User: The target is a DUF1971 domain-containing protein from Pseudomonadota, and the binder is a nanobody.

Target sequence: MTAPYKSTPQFTENSLPDALRNAHNTKEGVWGLLVVEEGTVRLVFHDPARTIHVRPDQPAVIPPQAIHHVEIDGPMRMHVEFYQSEPSPPVA

Starting nanobody: EVQLVESGGGLVQPGRSLTLSCAASGFTIENYLLGWYRQAPGKQRELVAAIVGELLYYADSVKGRFTISRDNAKNSIYLQMNSLRPEDTALYYCAAHDKETGRTYWGQGTQVTVSS

How does this design sit on the target?

Reply: Mainly through CDR2. With each chain numbered sequentially, not by an antibody scheme, binder Glu54 forms salt bridges with target Lys6 and Lys27 and lies against Tyr5, Val30 and Phe82. The backbones of binder Glu54 and Leu56 hydrogen-bond to those of target Lys27 and Asn25, respectively. Binder Leu33, Val52, Leu55 and Lys99 cover a largely nonpolar target surface that includes Pro9, Phe11, Pro17 and Leu20.

All structures and outcomes here are computed predictions, untested by experiment. Each variant alters the best nanobody so far, called the template.

User: Is binding gained or reduced with aspartate in place of Glu54 and isoleucine in place of Leu56?

Reply: Predicted binding is greatly reduced, so the start remains the template. No reliable placement emerges for this variant. Aspartate keeps the charge but is one carbon shorter and may struggle to reach both target lysines. Isoleucine adds a branch beside the backbone that pairs with target Asn25. Either could be responsible.

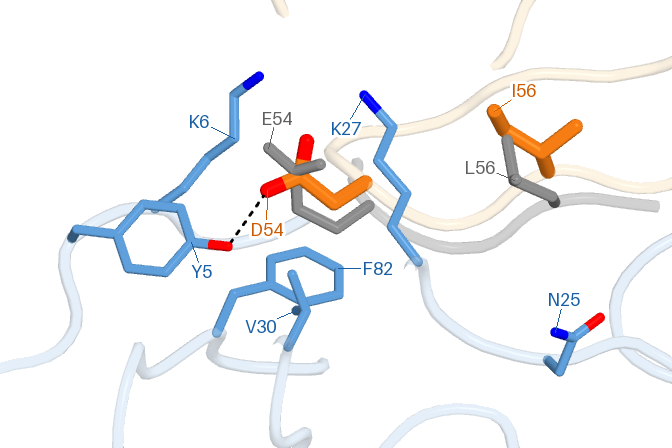
Aspartate in place of Glu54 and isoleucine in place of Leu56 near target Lys6, Asn25 and Lys27, with old side chains gray, new ones orange and target residues blue. These views use one predicted model apiece and draw its polar contacts as dashes; only those that persist from model to model count as bonds in the text.

User: How does the variant with arginine in place of Leu33 and threonine in place of Leu56 stack up against the template?

Reply: Far behind it in predicted binding. Binder Leu33 rests on target Pro9 and Pro17, and binder Leu56 lies along target Lys27. The variant's position is uncertain, but a charged arginine and a small polar threonine plausibly replace that packing poorly. Their effects cannot be separated.

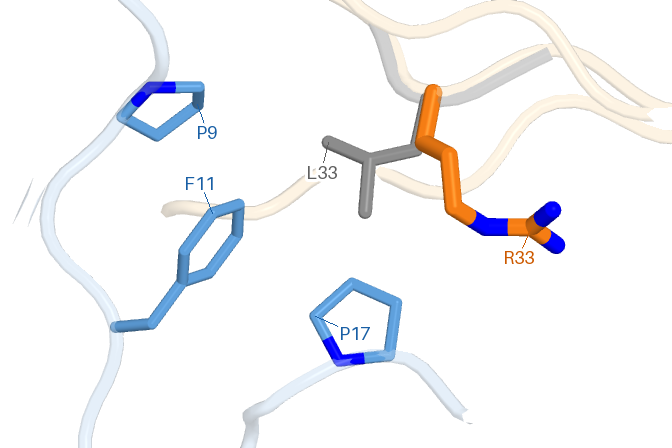
Arginine in place of Leu33, overlaid on the template's pose near target Pro9, Phe11 and Pro17.

User: What does threonine in place of Glu54 do to the strength of the complex?

Reply: It is predicted to weaken it severely, with no dependable bound arrangement. Threonine has neither the charge to pair with target Lys6 and Lys27 nor glutamate's reach. As the only replacement, it shows how heavily the modelled interface relies on binder position 54.

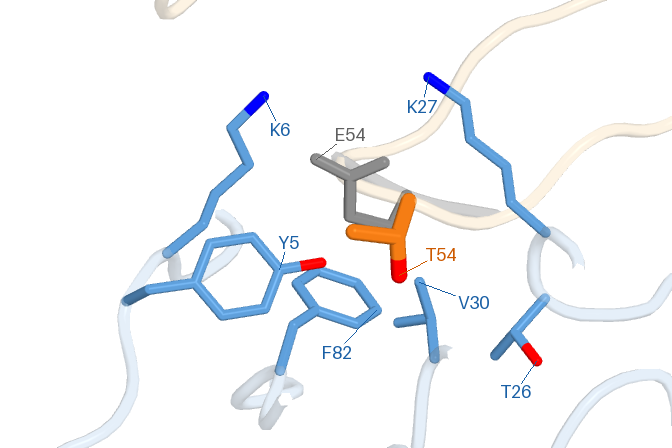
Threonine in place of Glu54, overlaid on the template's pose near target Tyr5, Lys6 and Lys27.

User: Where does the variant with proline in place of Lys99 stand relative to the template?

Reply: Far ahead in predicted binding, and it becomes the template. Both residues touch target Pro9 and Phe11 from CDR3, but proline's uncharged ring probably suits that nonpolar patch better and may stiffen the loop. Elsewhere, binder Glu54 gains a hydrogen bond to target Tyr5, binder Val52 trades target Phe11 for Thr8, and binder Leu55 loses touch with target Thr26.

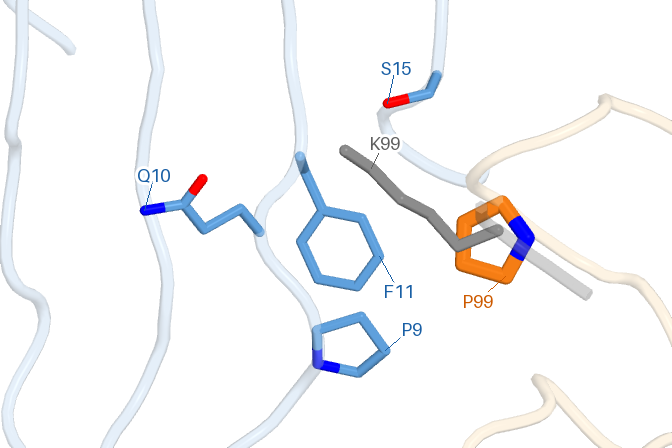
Proline in place of Lys99, beside target Pro9, Phe11 and Ser15.

User: Is binding gained or reduced with glutamine in place of Glu54 and tyrosine in place of Leu55?

Reply: Sharply reduced in the prediction, which leaves the docking unresolved. Glutamine keeps glutamate's length but cannot form its salt bridges. Binder Leu55 nestles among target Leu20, His24, Val80 and Phe82, where tyrosine may be too large. Neither replacement is kept.

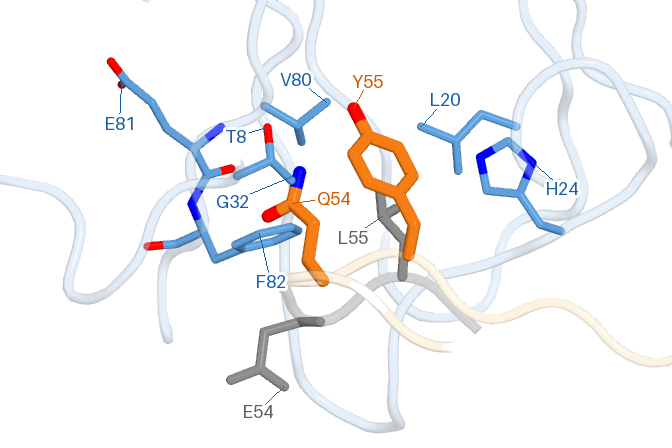
Glutamine in place of Glu54 and tyrosine in place of Leu55, overlaid on the template's pose near target Leu20, His24, Val80 and Phe82.

User: How does isoleucine in place of Val52 stack up against the template?

Reply: Ahead of it in predicted binding, so Ile52 joins Pro99 in the template. Valine at this CDR2 position touches target Thr8 and Leu20, whereas isoleucine touches Phe11 and Leu20. Its extra carbon seems to fill the space between two hydrophobic target side chains more fully.

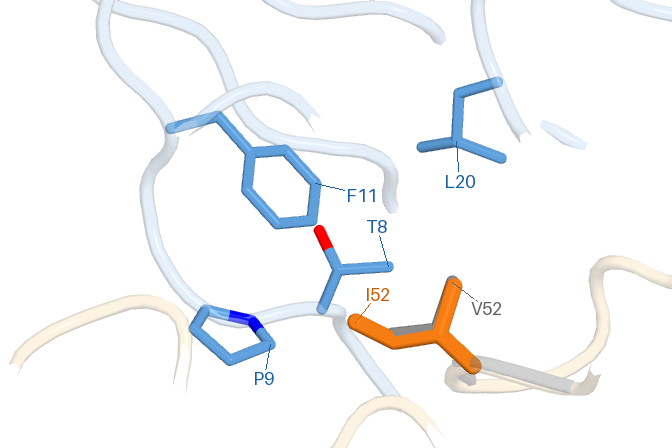
Isoleucine in place of Val52, beside target Thr8, Phe11 and Leu20.

User: What does asparagine in place of Tyr57 do to the strength of the complex?

Reply: Nothing notable is predicted, and Tyr57 stays. The tyrosine leans on target Ala19 and Asn22. Asparagine contacts target Ala19 and His24 and hydrogen-bonds to the backbone of Ala19 and Ala23. The new polar bonds may simply offset the loss of the ring.

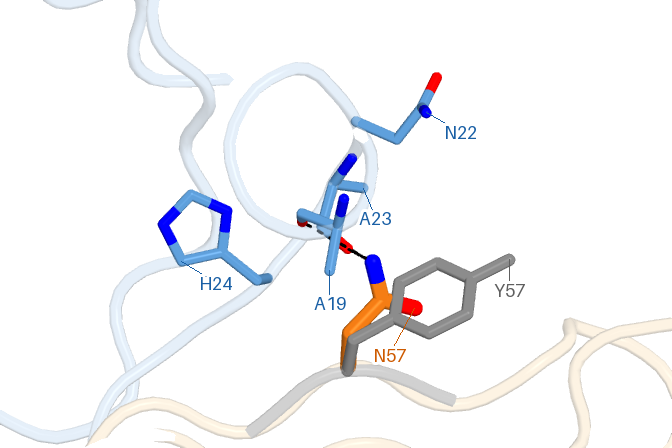
Asparagine in place of Tyr57, beside target Ala19, Asn22, Ala23 and His24.

User: Where does histidine in place of Asn31 stand relative to the template?

Reply: Level with it in modelled binding, so it is not adopted. Binder Asn31, in CDR1, only grazes target Pro9, and histidine finds no lasting contact. There appears to be little at stake at this edge of the interface.

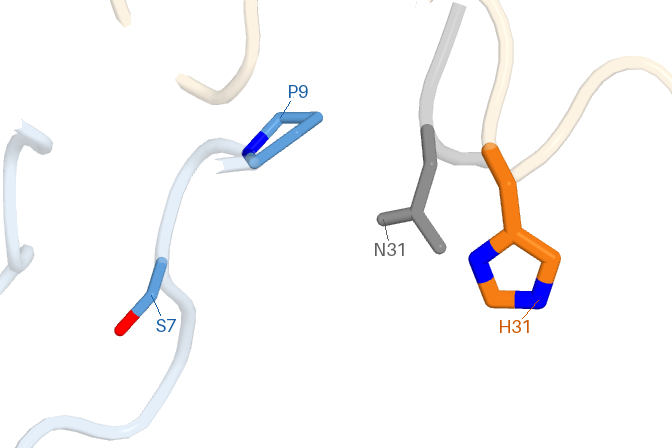
Histidine in place of Asn31, near target Ser7 and Pro9.

User: Is binding gained or reduced with serine in place of Ile52?

Reply: Predicted binding falls steeply, and Ile52 stays. The variant cannot be placed reliably. Small, polar serine would presumably leave a gap where isoleucine meets target Phe11 and Leu20, consistent with isoleucine's advantage over valine.

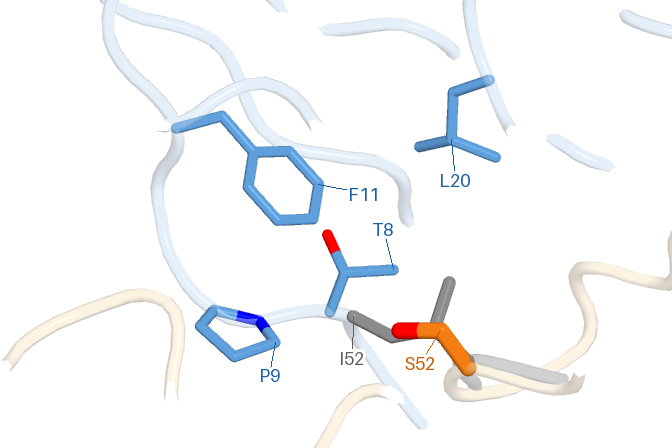
Serine in place of Ile52, overlaid on the template's pose near target Phe11 and Leu20.

User: How does the variant with valine in place of Gly53 and leucine in place of Gly102 stack up?

Reply: Ahead of the template in predicted binding, and both replacements carry forward. Binder Gly53 only brushes target Lys6, Thr8 and Phe82, while valine settles against all three. In CDR3, Gly102 has no stable partner, while leucine reaches target Ser15. Both add packing where there was no side chain, so neither can take the credit alone.

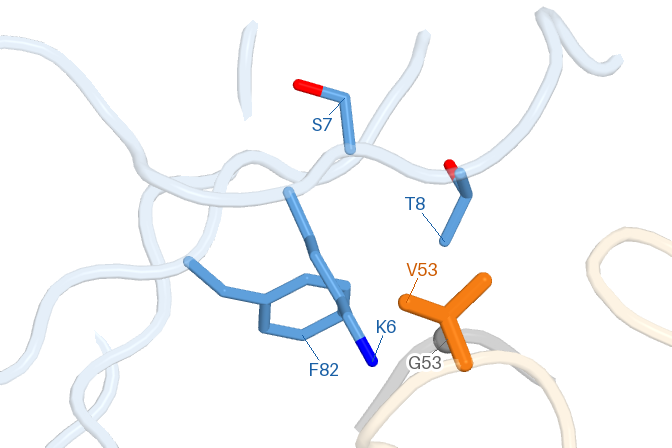
Valine in place of Gly53, beside target Lys6, Thr8 and Phe82.

User: What do alanine in place of Ile52 and threonine in place of Val53 do to the strength of the complex?

Reply: They are expected to weaken it greatly, and no clear binding mode emerges. Alanine is probably too short to span target Phe11 and Leu20. Threonine keeps valine's shape but would bring a hydroxyl near target Phe82. The serine result makes position 52 a likely contributor, without clearing threonine.

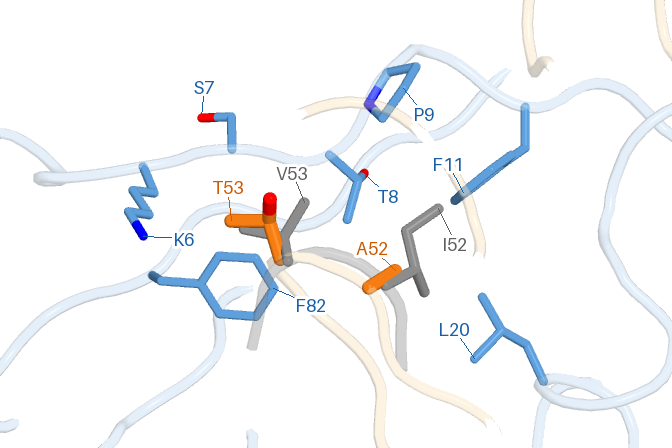
Alanine in place of Ile52 and threonine in place of Val53, overlaid on the template's pose near target Phe11, Leu20 and Phe82.

User: Where does the variant with isoleucine in place of Leu56 and valine in place of Pro99 stand?

Reply: Level with the template in predicted binding, so neither is kept. Isoleucine preserves the backbone bond to target Asn25 and the contact with Lys27. Valine covers target Pro9 and Phe11 as proline does, and binder Leu55 picks up target Val80. Since isoleucine is tolerated here, aspartate looks the likelier cause of the first variant's loss.

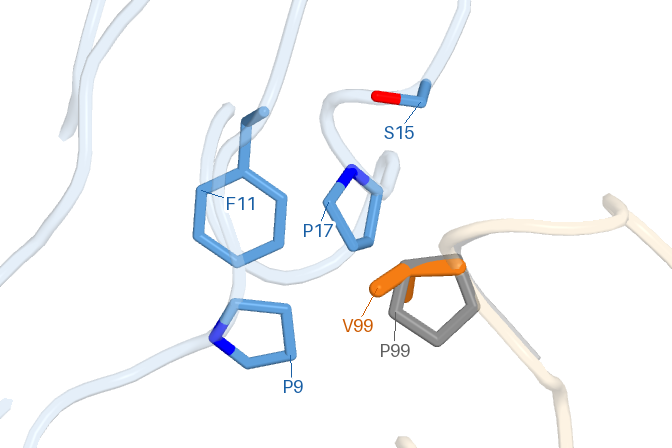
Valine in place of Pro99, beside target Pro9 and Phe11.

User: Is binding gained or reduced with phenylalanine in place of Leu33?

Reply: Neither; predicted binding is about unchanged, and Leu33 stays. In this template the leucine touches target Pro17, while the larger ring also reaches Pro9 and Phe11. However, binder Ile52 gives up target Phe11 for Pro17, so packing may merely be redistributed. Binder Arg70, in the framework, also ceases to lie near the like-charged target Lys6 and Lys27, with no evident net benefit.

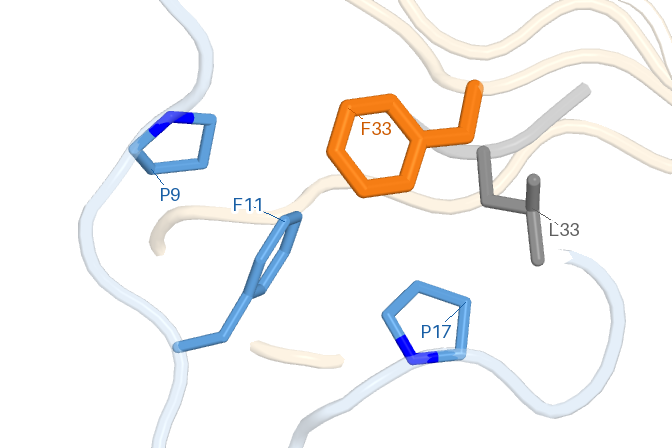
Phenylalanine in place of Leu33, beside target Pro9, Phe11 and Pro17.

User: How does tryptophan in place of Glu54 stack up against the template?

Reply: Far behind in computed binding, without a trustworthy bound structure. Glutamate hydrogen-bonds to target Tyr5 and pairs with Lys6 and Lys27. A bulky neutral ring apparently cannot stand in for that network, even with nonpolar target Val30 and Phe82 nearby.

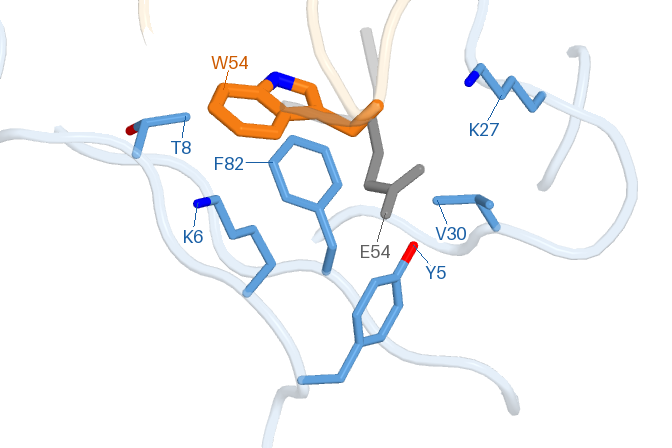
Tryptophan in place of Glu54, near target Tyr5, Lys6, Lys27 and Phe82.

User: What do tryptophan in place of Ala50 and tyrosine in place of Leu56 do to the strength of the complex?

Reply: They weaken it greatly in the prediction. Binder Ala50 scarcely reaches target Ala19, whereas tryptophan presses on Ala19, Leu20 and His24. Tyrosine keeps leucine's contacts and adds target Thr26, and binder Leu33 gains target Ala19. But binder Tyr57 loses target Ala19 and Asn22, and binder Pro99 loses target Pro9. The added bulk in CDR2 may displace its neighbours, though which replacement matters more is unclear.

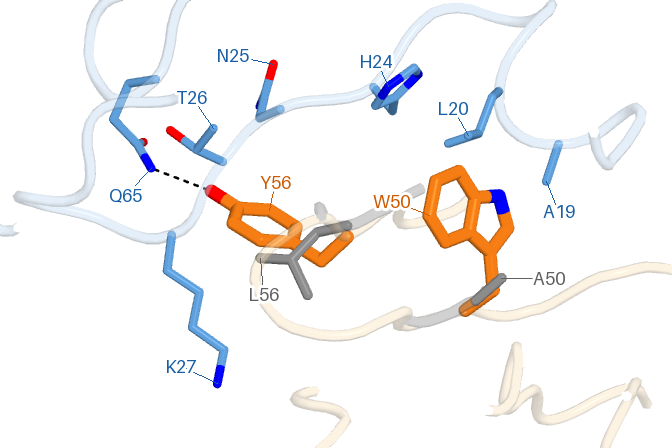
Tryptophan in place of Ala50 and tyrosine in place of Leu56, near target Ala19, Leu20, His24 and Lys27.

User: Where does the variant with arginine in place of Val53 and tyrosine in place of Glu54 stand?

Reply: Far behind the template in predicted binding, with its placement uncertain. Tyrosine removes the charge that pairs with target Lys6 and Lys27. Arginine puts a long, positive side chain where valine fits against target Lys6, Thr8 and Phe82, so repulsion and crowding could add to the loss.

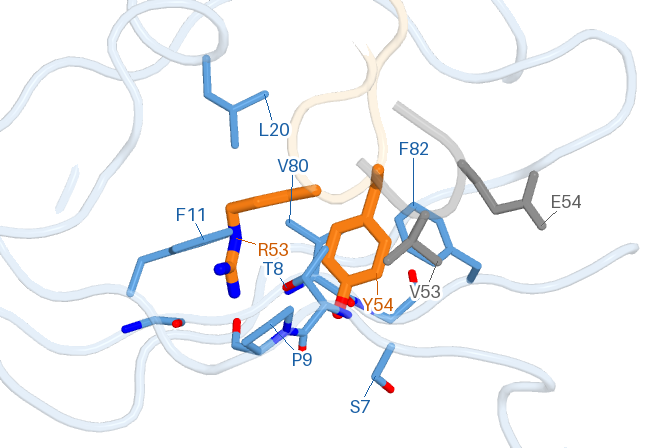
Arginine in place of Val53 and tyrosine in place of Glu54, overlaid on the template's pose near target Thr8, Phe11 and Phe82.

User: Is binding gained or reduced with glutamine in place of Tyr57?

Reply: Neither, by the prediction, and the template stands. Glutamine keeps tyrosine's contact with target Ala19 but not Asn22, and binder Leu33 slips off target Pro17. Together with the asparagine result, this suggests that position 57 does not need an aromatic ring.

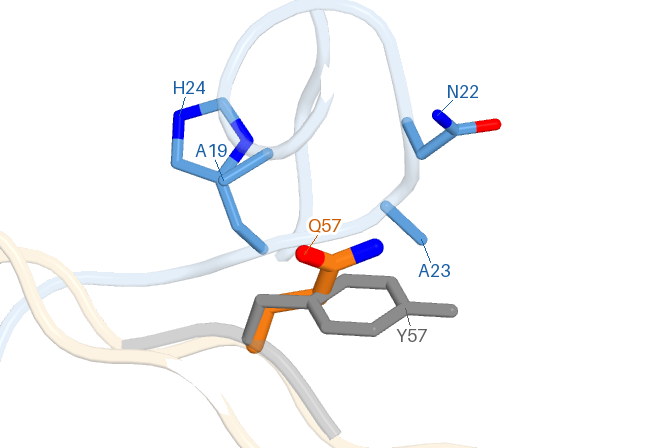
Glutamine in place of Tyr57, near target Ala19 and Asn22.

User: Which design is best overall?

Reply: The one carrying Ile52, Val53, Pro99 and Leu102. It is predicted to bind far better than the start, with a confidently modelled interface.

Final nanobody: EVQLVESGGGLVQPGRSLTLSCAASGFTIENYLLGWYRQAPGKQRELVAAIIVELLYYADSVKGRFTISRDNAKNSIYLQMNSLRPEDTALYYCAAHDPETLRTYWGQGTQVTVSS

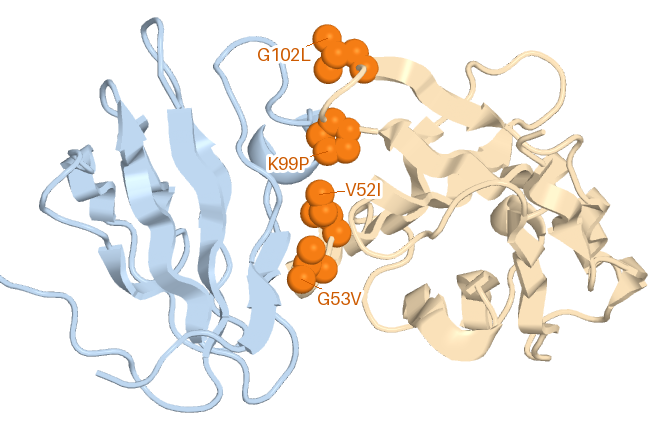
The whole final complex, with the target pale blue, the binder pale orange and side chains that differ from the start as orange spheres.

User: What does this target want from a binder?

Reply: The predictions favor a CDR2 anchored by Glu54, which engages target Tyr5, Lys6 and Lys27, alongside backbone pairing with target Asn25 and Lys27. Around that anchor they favor medium-sized hydrophobic side chains: binder Ile52 against target Phe11 and Leu20, and binder Leu55 against target Leu20 and Phe82. Binder Val53 and Leu102 help as a pair. Over target Pro9 and Phe11, binder position 99 does best with a compact nonpolar residue, proline or apparently valine. Binder positions 31, 33 and 57 allow some variety.

The predictions argue against replacing Glu54 or making position 52 small and polar. They also disfavor Arg33 combined with Thr56, and large aromatics at 50 and 56 together, where new contacts come at the expense of existing ones.